# Side-chain substitutions in a nanobody modelled against a DUF4369 protein

The starting design was a 117-residue nanobody (VHH), modelled against the C-terminal helices of a DUF4369 domain-containing protein from Rhodocytophaga. All structures and outcomes described here were computed, and none was checked by experiment. Residues are numbered sequentially along each chain, not by an antibody scheme.

Target sequence: MKKIIFFSIIFFTIYGPLQAQESKTIRVKSGNDPVRVIPMSDKYRFARFTDGKIYYVNSVSAGKLNYSILLGEIHFIGPKQDTLSLANEQLIKKVSIGESNFYYAKEKGYVEEIADFNNIKLGISQIIHMVNSEKEGAYDQSTGVASIRSYKSLATGNSSLQRLQLKGDILLAKRVNYFLIDQNSRIHIASKANFLKVYAKHKKMIATYIKQEMIDFKSEKDLRKLLSFCNQLS

Starting nanobody: EVQLVESGGGLVQPGGSLRLSCAASGGIGGLSIMGWFRQAPGKEREFVAAILVVLDIRAYADSVKGRFTISADNSKNTAYLQMNSLKPEDTAVYYCAKIGLLSQNDWGQGTLVTVSS

The nanobody's CDR2 gathered around target M205, while CDR1 reached target Y209, Q212 and F229. CDR3 followed the helix running from target R224 to Q232. From the framework, F47 rested on target Q232 and L233, D62 formed a salt bridge with target K201, and W107 touched target I4. Each trial altered the nanobody and was compared with the parent sequence, the best design up to that point.

## S103N

S103, in CDR3, formed hydrogen bonds with target S228 through both its backbone and its side chain. Replacing it with asparagine was predicted to diminish binding sharply. The variant could not be placed reliably, perhaps because the longer amide did not fit a close pairing between two serines.

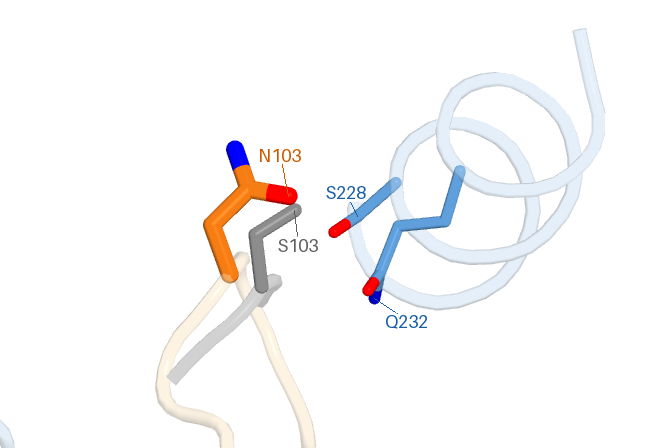
S103N overlaid on the parent's pose near target S228 and Q232, with the old side chain gray, the new one orange and target residues blue. Throughout, dashed lines are the polar contacts of just the one model drawn; some don't hold up in repeat predictions, and the text doesn't count them.

## L52E/A59L

Both substitutions fell in CDR2, where L52 lay against target M205 and T208, and A59 against target H202 and M205. The pair was predicted to diminish binding greatly, and no dependable pose emerged. Burying a charge beside methionine or crowding the space around the alanine could each have been responsible.

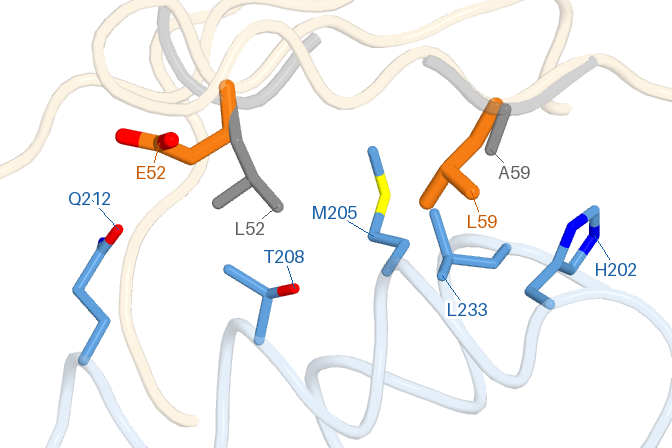
L52E/A59L overlaid on the parent's pose, with target H202, M205, T208, Q212 and L233.

## S103D/D106S

This CDR3 trial exchanged S103, the partner of target S228, along with D106, which had no persistent contact. Predicted binding diminished, and the binder's placement became uncertain. As with asparagine, a larger group at 103 may have spoiled the hydrogen bonding, although D106S could also have contributed.

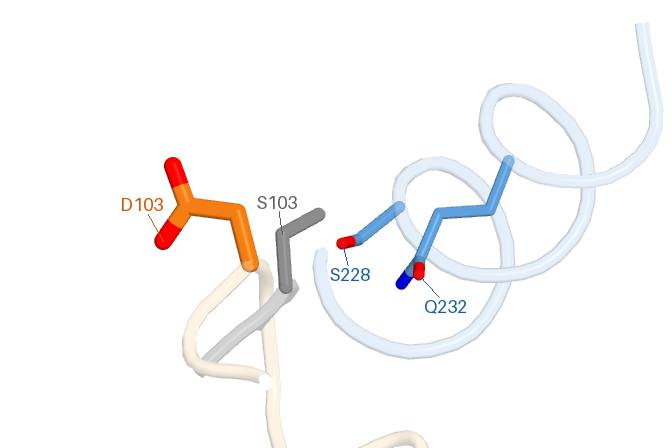
S103D beside target S228 and Q232.

## L31F/A59M

L31, in CDR1, leaned on target Q212 and hydrogen-bonded to it through the backbone, while A59 adjoined target H202 and M205. Enlarging both was predicted to diminish binding severely, leaving no trustworthy pose. The shared result with the variant containing A59L suggested limited room at 59, though neither trial isolated that position.

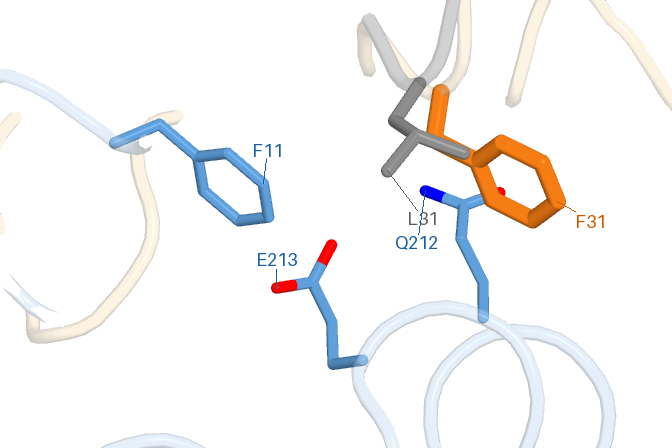
L31F overlaid on the parent's pose, with target F11, Q212 and E213.

## I57L/Q104R

I57, in CDR2, contacted target K204 and M205, whereas Q104, in CDR3, had no lasting partner. Together the substitutions were predicted to diminish binding by a wide margin, and the complex was not modelled with confidence. Leucine's different branching may have fitted poorly, or arginine may have been repelled by the target's many nearby basic residues.

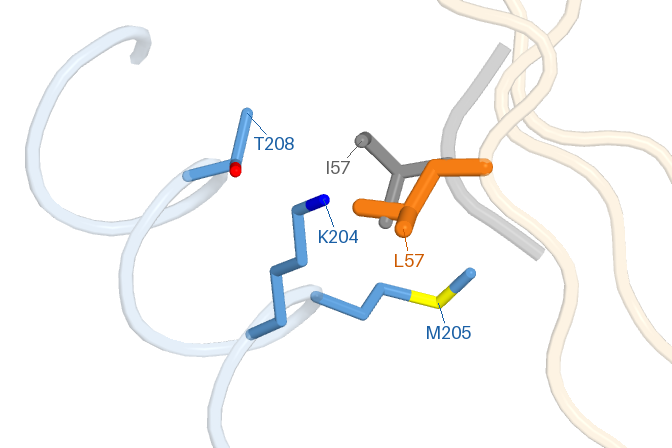
I57L among target K204, M205 and T208.

## L55S

L55, in CDR2, only grazed target T208. Serine here was predicted to boost binding greatly, and the variant became the parent sequence. S55 merely brushed target T208 and Q212, but the binder's L52 gained a contact with target Y209. Removing a bulky, little-used hydrophobic group may have let the loop settle closer to the helix.

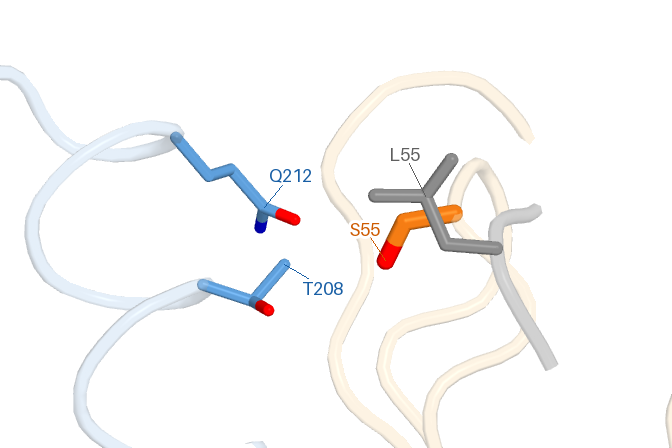
L55S near target T208 and Q212.

## I57D

In the new parent, I57 lay across target K204, M205 and T208. Aspartate was predicted to diminish binding drastically, and no reliable pose remained. Although a lysine was close, the site apparently needed nonpolar cover for the methionine and the lysine's hydrocarbon stem more than an opposite charge.

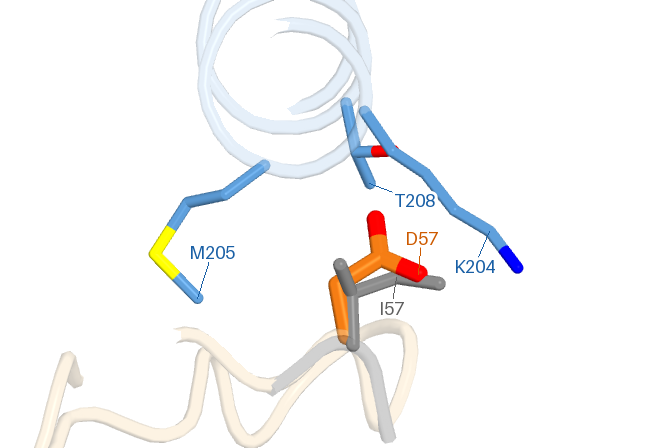
I57D overlaid on the parent's pose, with target K204, M205 and T208.

## L31V/L102T

L31 still engaged target Q212, and L102, in CDR3, rested against target R224. Shortening both was predicted to diminish binding. V31 held no stable contact, T102 only skimmed target S228, and the binder's S103 lost a hydrogen bond to that serine. The shorter, β-branched side chains probably could not reach the leucines' partners.

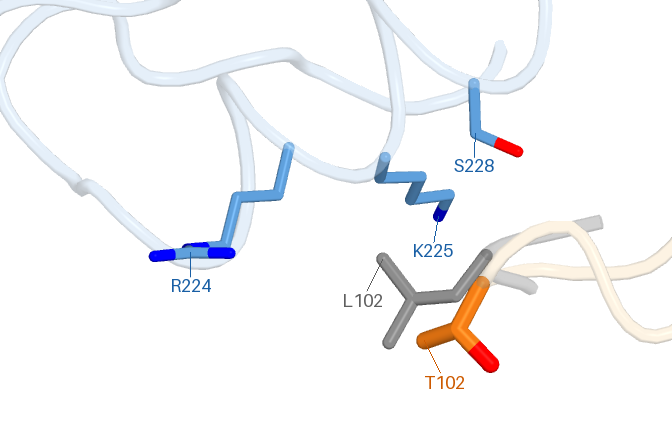
L102T with target R224, K225 and S228.

## L31Y/L101P

Here L31, beside target Q212, was changed together with L101, which contacted target K225 from CDR3. The combination was predicted to boost binding and was carried forward. Y31 kept both the packing and the backbone hydrogen bond with Q212, and P101 still met K225, so the contacts did not explain the gain. Tyrosine may have suited the polar surroundings, or proline may have stiffened the loop. The result also hinted that A59M, more than an aromatic ring at 31, had burdened L31F/A59M.

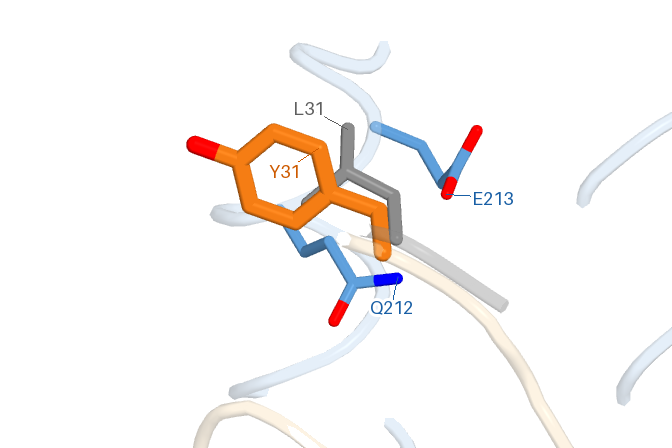
L31Y beside target Q212 and E213.

## I57D/I99F

I57 covered target K204, M205 and T208, and I99, in CDR3, sat against target F229. This pair was predicted to diminish binding heavily, with no credible placement of the binder. Because I57D alone had done the same to an earlier parent, little could be inferred about phenylalanine at 99.

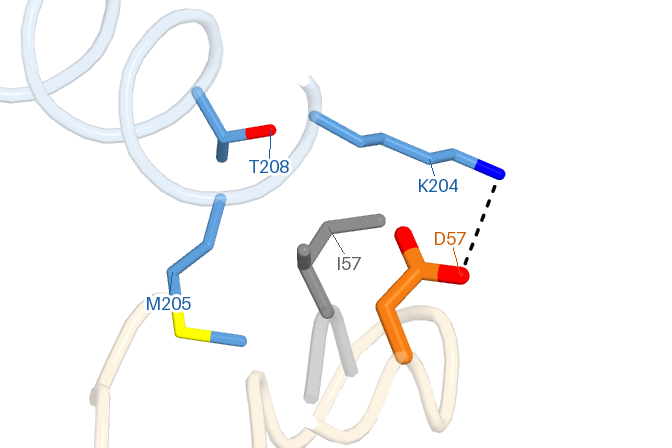
I57D amid target K204, M205 and T208.

## A59E/I99S

A59 was tucked against target H202 and M205, and I99 against target F229. With polar residues at both sites, predicted binding diminished steeply and the pose was unresolved. Glutamate may have crowded position 59, like the other large residues tried there, while serine would have offered F229 little nonpolar surface.

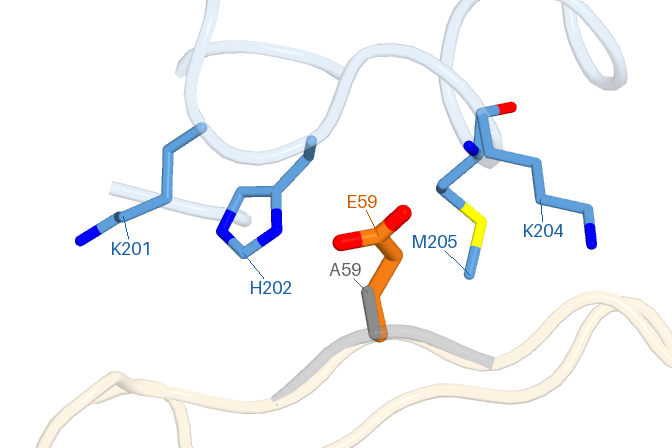
A59E overlaid on the parent's pose, with target K201, H202, K204 and M205.

## L52V/N105S

L52 spanned target M205, T208 and Y209, and N105, in CDR3, hydrogen-bonded to target Q232. Trimming both was predicted to diminish binding substantially. V52 retained M205 and T208 but lost Y209, and S105 had no consistent partner. A new contact between the binder's framework F37 and Q232 did not compensate. Both replacements were probably too short, though their shares of the loss could not be separated.

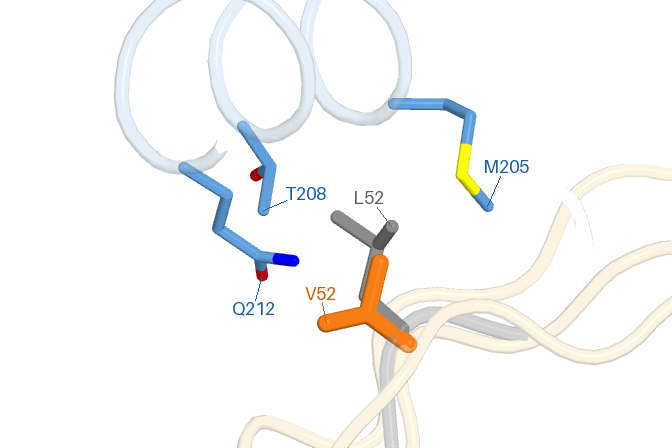
L52V with target M205, T208 and Q212, the parent being overlaid on the variant's pose.

## A50V/L102Y

A50, in CDR2, made only marginal contact with target M205 and L233, while L102 lay on target R224. These substitutions were predicted to boost binding, and both entered the parent sequence. V50 now packed against M205 and L233. Y102 stretched along target K221, R224 and K225 and hydrogen-bonded to the backbone of K221, and the binder's I99 additionally reached target Q232. Valine plausibly filled a small hydrophobic gap, while tyrosine offered a broad face to the long basic side chains. Either or both could have supplied the gain.

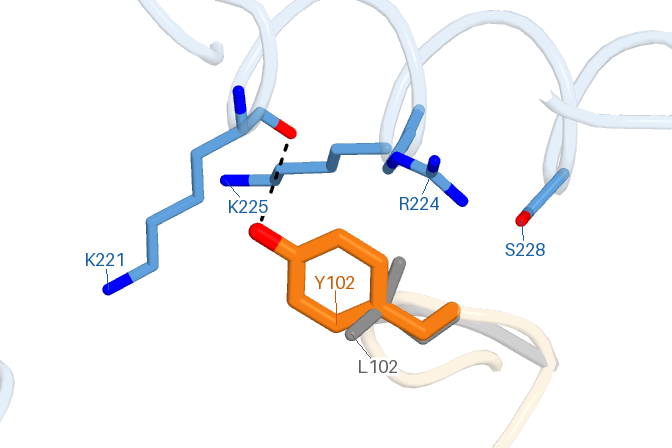
L102Y with target K221, R224, K225 and S228.

## I99M

I99 now touched both target F229 and Q232. Methionine was predicted to leave binding essentially unchanged, so isoleucine was retained. M99 kept both partners, and the binder's S103 picked up a contact with Q232. The site appeared to accept either nonpolar side chain of this size.

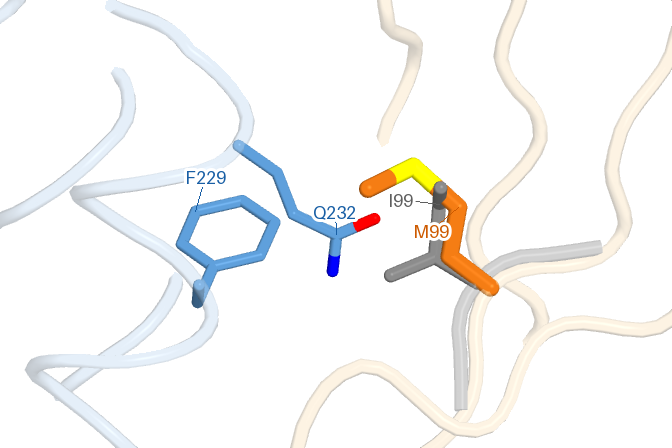
I99M against target F229 and Q232.

## The resulting design

The best design carried L31Y/A50V/L55S/L101P/L102Y. Its interface was modelled with confidence, and the substitutions together were predicted to boost binding greatly over the start.

Final nanobody: EVQLVESGGGLVQPGGSLRLSCAASGGIGGYSIMGWFRQAPGKEREFVAVILVVSDIRAYADSVKGRFTISADNSKNTAYLQMNSLKPEDTAVYYCAKIGPYSQNDWGQGTLVTVSS

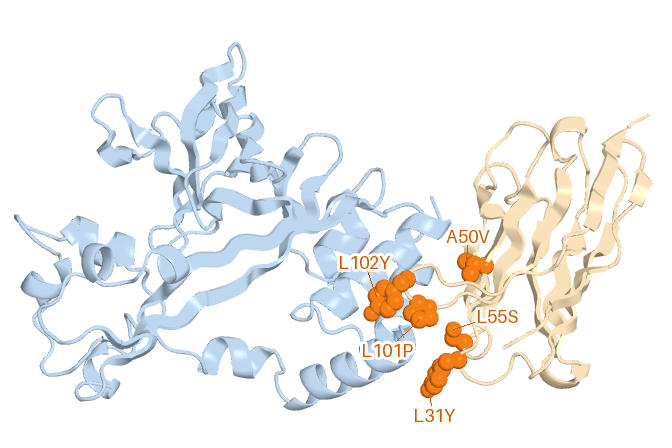
The final complex, with the target pale blue, the nanobody pale orange and the side chains that differ from the start as orange spheres.

## What the target asks of a binder

The predictions favored nonpolar cover for target M205, Y209, F229 and L233, supplied by binder I33, F47, V50, L52, I57, A59 and I99. Fit appeared to matter closely: valine at 50, leucine at 52, isoleucine at 57, a small residue at 59, and isoleucine or methionine at 99. At the barely engaged position 55, serine was much preferred to leucine.

Around this core, the favored design placed binder Y31 on target Q212, and binder P101 and Y102 along the basic stretch of target K221, R224 and K225. Binder N105 hydrogen-bonded to target Q232, and binder D62 paired with target K201. Serine remained the preferred residue at binder position 103, although its bonds to target S228 were not among the final contacts.

The clearest thing to avoid was aspartate at binder position 57, followed by asparagine at 103, each disfavored on its own. Paired substitutions also argued, less directly, against a charge at 52, bulk at 59, a small polar residue at 99, and shorter side chains at 31, 52, 102 and 105.